Mutational analysis of a nanobody designed against an ArsC family regulator

The surface covered by the binder lies on an ArsC family transcriptional regulator from Chlamydiia. It combines a helical face, where acidic side chains border hydrophobic ones, with a neighbouring strand and polar loop. The binder is a 118-residue nanobody with three binding loops, CDR1 to CDR3.

Target sequence: MKLYVYDKCSTCKKAISFLKRIECEVIIENIKKNPPTEDELFAMLTFFNGNKKKLINTSGLLYKELNLKEKIETMETKELISLLSKNGMLIKRPFLISQNRGLVGFKEEEWQQFFKPKLRP

Starting nanobody: QVQLVESGGGLVQAGGSLRLSCAASRSDRLILRMGWYRQAPGKQRELVADISGYGRTNYADSVKGRFTIARDNAKNTAYLQMNSLKPEDTAVYYCNARGPLGPGYDLWGQGTQVTVSS

Here is the predicted structure of the unmutated complex.
């Protein structure tokens, strides 16, 4: 399992603390220096049923400078994945990926549900 | 658990054609890329071609223009059309399926012999 984070991101620090509390080991990558690959971005998009907005950091300056709000719905998947793989700060963080599922952003309830296997009665 | 079922190998004369097939059964993982590697006796395994679910293909330089890879995502099946075969294409061809976490987690077929006689 890989976790892509930015070192000055408070939300990423919350995710790292969560993983430490549950003793979950992950490979940590710097999202700016080593963004998710095109394959990892396509996987995450697939996990979110093609919802392109889920992958994008809409709070950043680059999102506004590129006018992505107006372009995202008409942008081809291949084009979007290429753009994100070259611009890690456009990708919503923390970015947690495994072989069959993933998460973007940190919400305590989402992360608890993601890591909480259902107990058998 | 995923199993890769391979078919289509054999013996062919130089200049001939073969078509390899590889079908993935059920998967405990997302299969992002499917393709073939080949290994001739005494050589290391090398990439021949692969294809992603979003249409990206890669070919070894030695097969460009002669081999074509295609994928049927609905059947989780990849096809390798091999044209203009040369004796140096003789090898065991291994189907490969790759998930999000990269090559350390690949699935491999048992291998299919391709022999090209001159």
């Amino acid at each position: 399992m890989k976790l892509y984070v930015y070192d000055k991101c408070s939300t990423c620090k919350k995710a790292i603390s969560f993983l430490k509390r549950i003793e979950c080991e992950v490979i940590i990558e710097n999202i700016k220096k080593n963004p998710p690959t095109e394959d990892e971005l396509f996987a995450m998009l697939t996990f979110f049923n093609g919802n392109k907005k889920k992958l994008i950091n809409t709070s950043g300056l680059l999102y506004k400078e590129l006018n992505l709000k107006e372009k995202i719905e008409t942008m081809e998947t291949k084009e979007l994945i290429s753009l994100l793989s070259k611009n890690g700060m456009l990708i919503k963080r923390p970015f947690l990926i495994s072989q069959n599922r993933g998460l973007v952003g940190f919400k305590e309830e989402e992360w608890q549900q993601f890591f909480k296997p259902k107990l058998r009665p | 658990q995923v199993q890769l079922v391979e078919s289509g190998g054999g013996l062919v004369q130089a200049g001939g054609s073969l078509r390899l097939s590889c079908a993935a059964s059920r998967s405990d993982r997302l299969i992002l890329r499917m393709g073939w590697y080949r290994q001739a006796p005494g050589k290391q395994r090398e990439l021949v071609a692969d294809i992603s679910g979003y249409g990206r293909t890669n070919y070894a330089d030695s097969v460009k223009g002669r081999f074509t890879i295609a994928r049927d995502n609905a059947k989780n099946t990849a096809y390798l059309q091999m044209n203009s075969l040369k004796p140096e294409d003789t090898a065991v061809y291994y189907c490969n399926a790759r998930g999000p976490l990269g090559p350390g987690y690949d699935l491999w077929g048992q291998g299919t012999q391709v022999t090209v006689s001159s």

All structures and effects on binding described here come from computation, not measurement. Residues are numbered sequentially along each chain, without an antibody numbering scheme. Mutations always refer to the nanobody, and each candidate is compared with the baseline, the best design up to that point.

(1) L32R/Y54I/P100R/Y105N alters all three loops of the starting design, which has no reliably modelled position on the target and hence no assignable contacts. The candidate is a poorer predicted binder. It too lacks a dependable placement, so contacts cannot explain the decline.

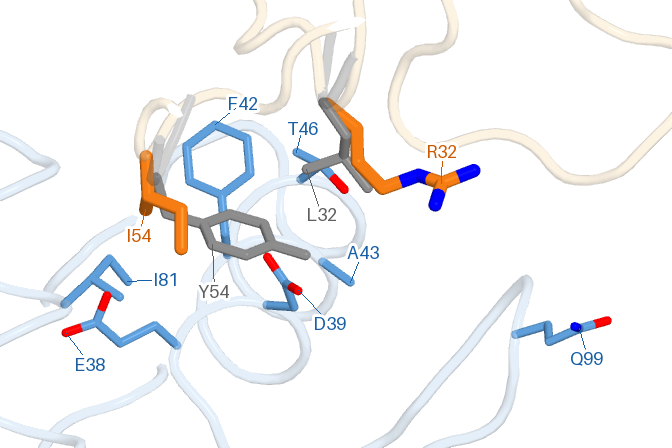
L32R/Y54I near target E38, D39 and F42, with the old binder laid onto the new pose; old side chains are gray, new ones orange and target residues blue. Only one of the repeated predictions is pictured each time, with dashes for its possible hydrogen bonds; a bond that most other predictions lack is treated as absent in the text.

(2) R29T/L30Q/L32R/Y105S replaces three CDR1 residues and a CDR3 tyrosine, none with defined contacts. Predicted affinity is lower. The complex remains uncertain, and although both candidates so far contain L32R, neither isolates it.

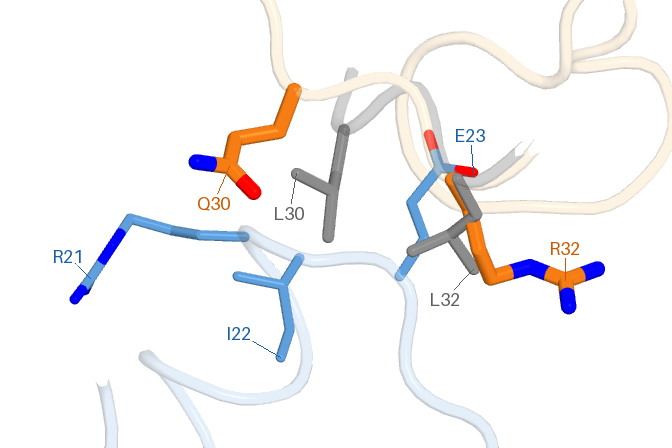
L30Q/L32R with target R21, I22 and E23, the old binder laid onto the new pose.

(3) L30Y puts an aromatic ring in place of a CDR1 leucine whose partners are unknown. The mutation is predicted to be tolerated, without gain. No clear binding mode emerges, and the starting design remains the baseline.

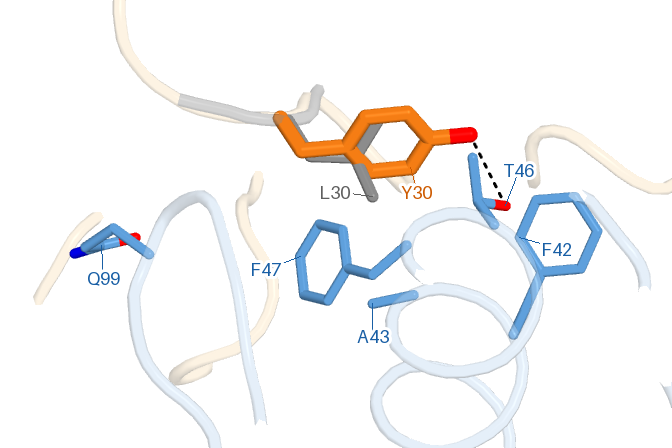
L30Y with target F42, A43, T46, F47 and Q99.

(4) S52K/G104S changes a CDR2 serine and a CDR3 glycine, again without assignable contacts. This candidate is a better predicted binder and becomes the baseline. The nanobody now has a defined position, in which K52 forms a salt bridge with target D39 while S104 makes no lasting contact. Charge pairing is the likelier cause, although the mutations are not tested separately.

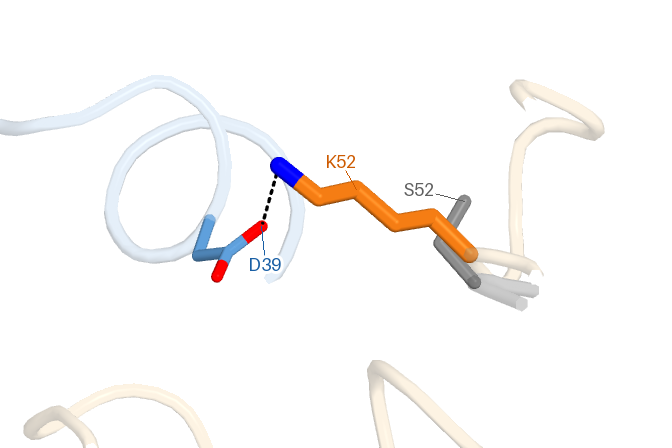
S52K with target D39.

(5) L32R, now alone, replaces a CDR1 leucine that rests against target D39, F42 and A43. It is predicted to be damaging, and the placement becomes uncertain again. Although arginine could in principle pair with D39, its long, charged side chain probably suits the nonpolar F42 and A43 poorly.

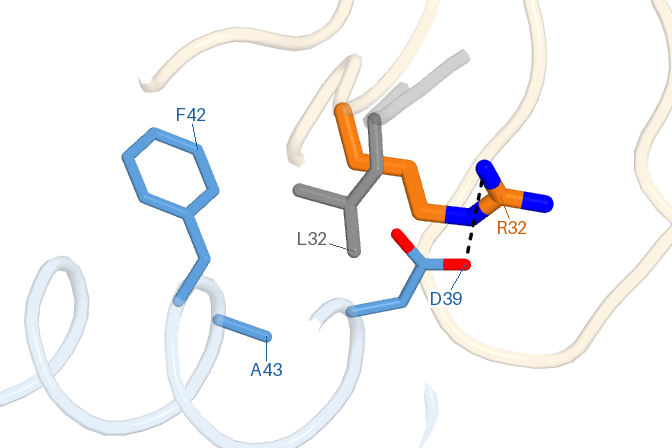
L32R with target D39, F42 and A43.

(6) Y54A/L101Y affects two contact residues. Y54 in CDR2 hydrogen-bonds to target E38 and lies against F42, while L101 in CDR3 fits against target K2, I97, S98 and Q99. Predicted affinity is much lower, and no reliable complex remains. Alanine gives up both ring and hydroxyl, and tyrosine may crowd the leucine's site; either could be responsible.

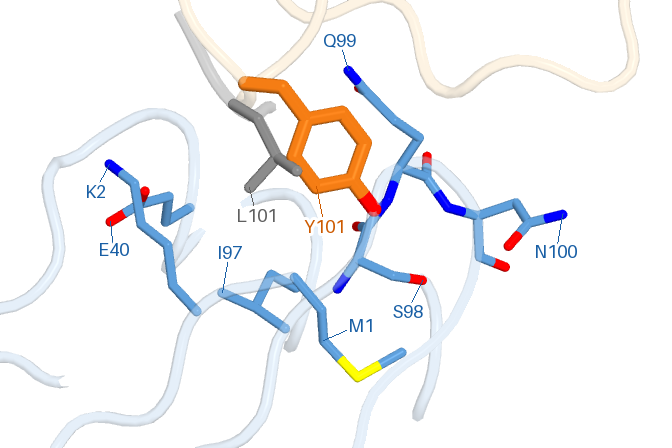
L101Y with target K2, I97, S98 and Q99, the variant laid onto the earlier design's pose.

(7) R29S/R33Y removes two CDR1 arginines, of which only R29 has a steady contact, with target Q99. Predicted affinity is essentially unchanged, and the baseline stands. Neither new residue engages the target consistently. Elsewhere, Y54 gains packing against target E38 and L101 against E40, while L30 loses a backbone hydrogen bond to target Q99 and P100 loses contact with A43. These shifts may offset one another.

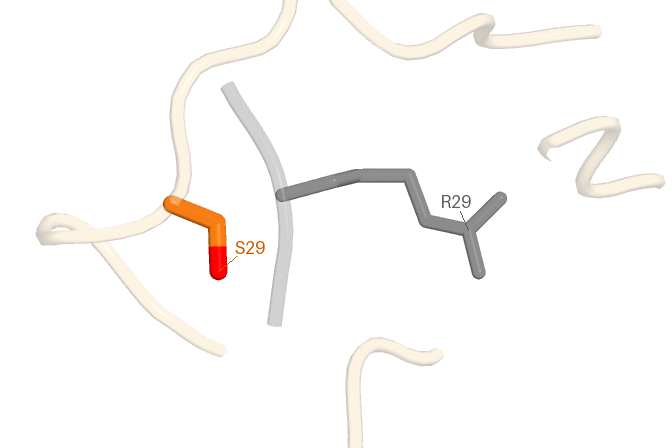
R29S, the old binder laid onto the new pose, with no target residue near enough to draw.

(8) R29G removes the whole side chain of the arginine that meets target Q99. The result is a poorer predicted binder with no dependable placement. Since serine also forfeits that contact and is tolerated alongside R33Y, the cause may instead be the flexibility that glycine gives CDR1.

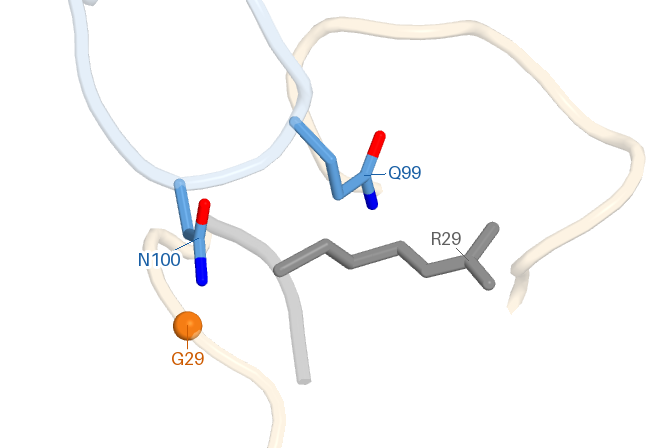
R29G with target Q99 and N100.

(9) R56Q neutralises a CDR2 arginine that forms a salt bridge with target E38. The change is predicted to be tolerated, but does not displace the baseline. Q56 has no persistent contact, suggesting that this bridge contributes little, as is common for ion pairs exposed to water.

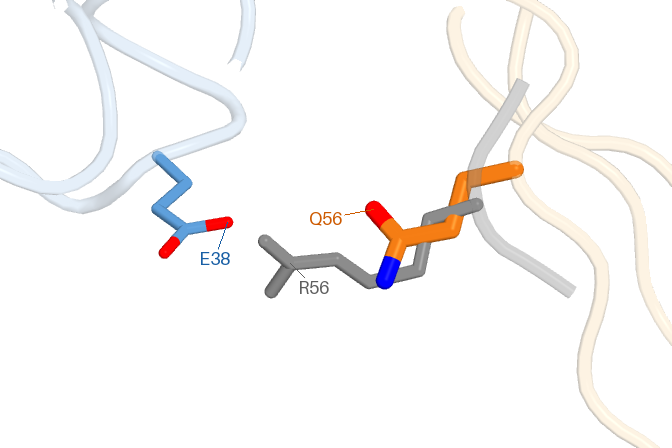
R56Q with target E38.

(10) Y54H/G99Y/L101Y/Y105Q alters Y54, at target E38 and F42, and L101, at target K2 and I97 to Q99, together with two CDR3 residues that only graze target Q99. The combination is predicted to be severely damaging and leaves the complex undefined. It changes the same two contact residues as candidate 6, which implicates them without excluding the others.

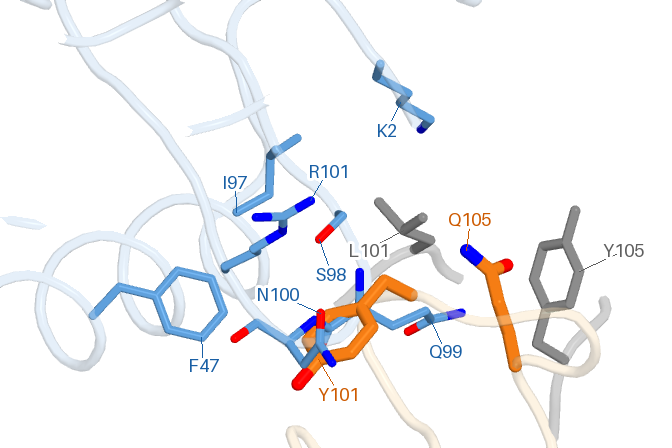
L101Y/Y105Q with target K2, F47, I97 and Q99, the variant laid onto the earlier design's pose.

(11) L32R/Y54M replaces the leucine at target D39, F42 and A43 and the tyrosine at E38 and F42. The candidate is a much poorer predicted binder, with no trustworthy placement. The decline exceeds that of L32R alone, suggesting that flexible methionine cannot replace the tyrosine's ring and hydroxyl.

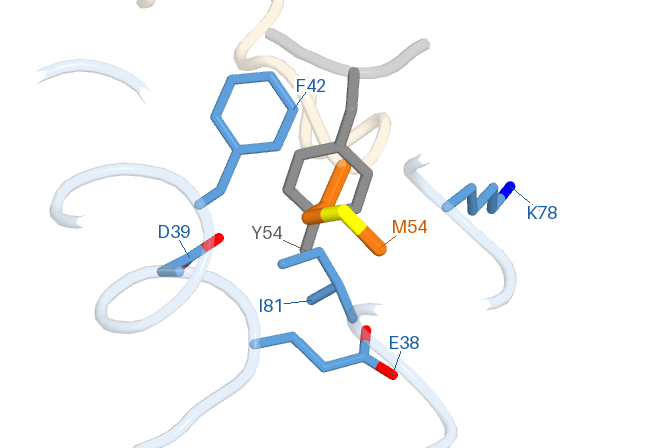
Y54M with target E38, D39, F42, K78 and I81.

(12) G53N adds a side chain at a CDR2 position that just brushes target F42. It is predicted to be advantageous and enters the baseline. N53 sits against F42, probably adding cover to this hydrophobic ring.

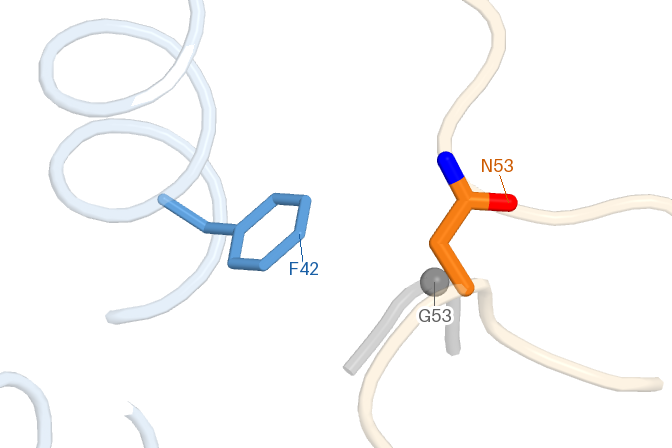
G53N with target F42.

(13) Y105F removes the hydroxyl from a CDR3 tyrosine in marginal contact with target Q99. Predicted affinity is lower. F105 keeps that faint contact, but nanobody L32 loses its packing against target F42. The effect may therefore be indirect, and the local contacts do not explain it.

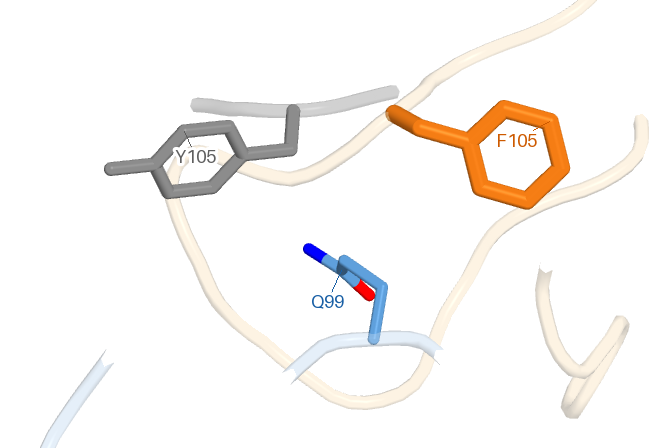
Y105F with target Q99.

(14) L30F/R33Y/N53G/D106E spans all three loops. L30 lies against target A43, T46 and F47 and shares a backbone hydrogen bond with Q99, N53 touches target F42, and R33 and D106 have no steady partners. Predicted affinity is much higher, and all four mutations are carried forward.

F30 retains the leucine's packing, extends it to target F42, and hydrogen-bonds through the backbone to N100. G53 only skims F42, while Y33 and E106 make no stable contact. Elsewhere, K52 gains packing against target D39, Y54 reaches I81, and R56 regains its bridge to E38, whereas D28 loses a backbone hydrogen bond to target N100 and R29 leaves Q99. Fuller coverage of the hydrophobic patch by F30 is a plausible cause, but it is not isolated, and tyrosine here brings no gain in the unanchored starting design.

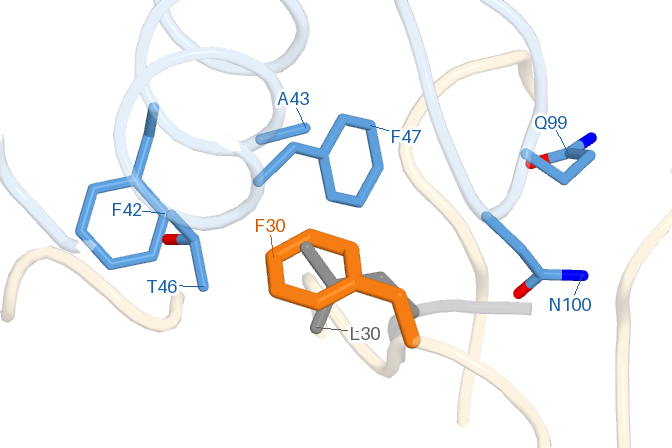
L30F with target F42, A43, T46, F47, Q99 and N100.

(15) R56L/L101T replaces the arginine paired with target E38 and the leucine that now contacts target E40, I97, S98 and Q99, with a backbone hydrogen bond to Q99. The pair is predicted to be severely damaging, and the binding mode becomes uncertain. Given the earlier tolerance of R56Q, suspicion falls mainly on threonine, which is shorter and more polar than leucine, although R56L may contribute.

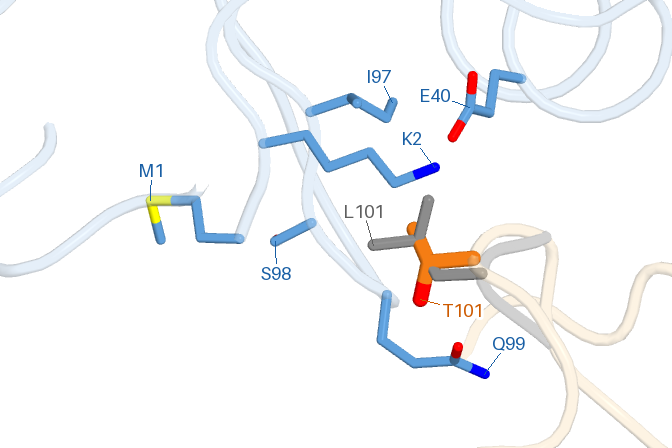
L101T with target E40, I97, S98 and Q99.

(16) F30M/G55K exchanges the ring lying across target F42, A43, T46 and F47, and a CDR2 glycine that scarcely reaches target K78. This is a much poorer predicted binder, without a reliable placement. Methionine may cover the patch less well, and K55 may be repelled by K78; the two effects cannot be separated.

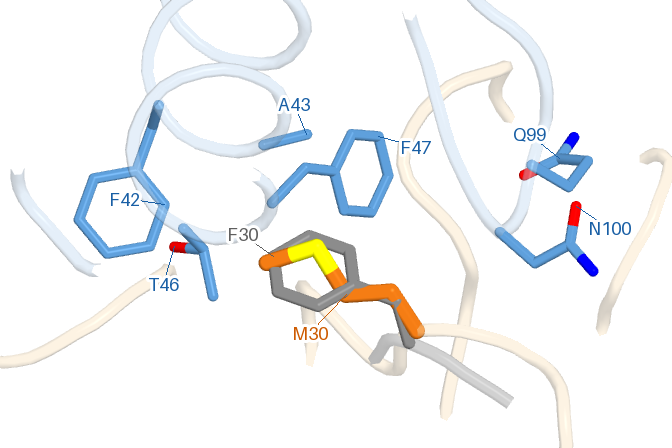
F30M with target F42, A43, T46 and F47.

(17) R29Y/Y54F changes R29, which now only grazes target N100, and Y54, which contacts target E38, D39, F42 and I81 and hydrogen-bonds to D39. Predicted affinity is much lower. Y29 rests against N100, but F54 retains only F42. Y33 gains a hydrogen bond to target D39 and P100 meets E40, while the R56 bridge and the hydrogen bonds from L101 and S104 to target Q99 disappear. The missing hydroxyl probably matters, although R29Y may also shift the loops.

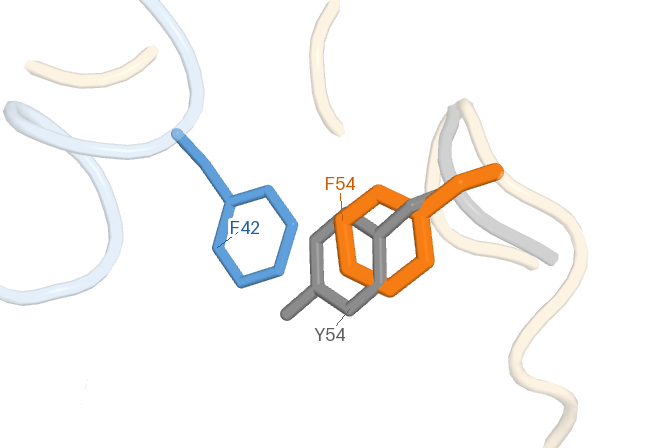
Y54F with target F42, the old binder laid onto the new pose.

The best design overall is candidate 14, which differs from the start by L30F/R33Y/S52K/G104S/D106E. It is a much better predicted binder, with a confidently modelled interface.

Final nanobody: QVQLVESGGGLVQAGGSLRLSCAASRSDRFILYMGWYRQAPGKQRELVADIKGYGRTNYADSVKGRFTIARDNAKNTAYLQMNSLKPEDTAVYYCNARGPLGPSYELWGQGTQVTVSS

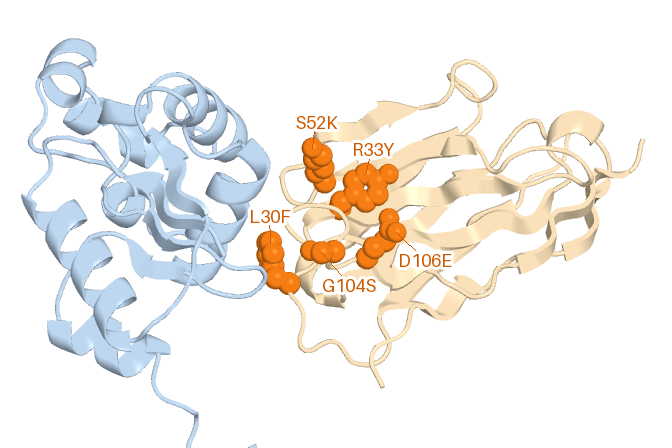
The final complex, with the target pale blue, the binder pale orange, and side chains differing from the start as orange spheres.

The predictions favor a binder that engages three parts of this target. The hydrophobic patch of F42, A43, T46 and F47 suits nonpolar side chains, here phenylalanine at nanobody position 30 and leucine at 32. The acidic edge, E38 and D39, suits lysine at nanobody position 52 and tyrosine at 54, which offers both a ring and a hydrogen-bond donor; the charge at 56 appears less important. The stretch from target I97 to Q99 suits leucine at nanobody position 101, with P100, S104 and Y105 adding contacts to Q99.

The predictions disfavor arginine at nanobody position 32, glycine at 29 and phenylalanine at 105, each damaging on its own. They also argue against replacing Y54 or L101, and more tentatively against F30M or G55K, although that evidence comes only from combined mutations.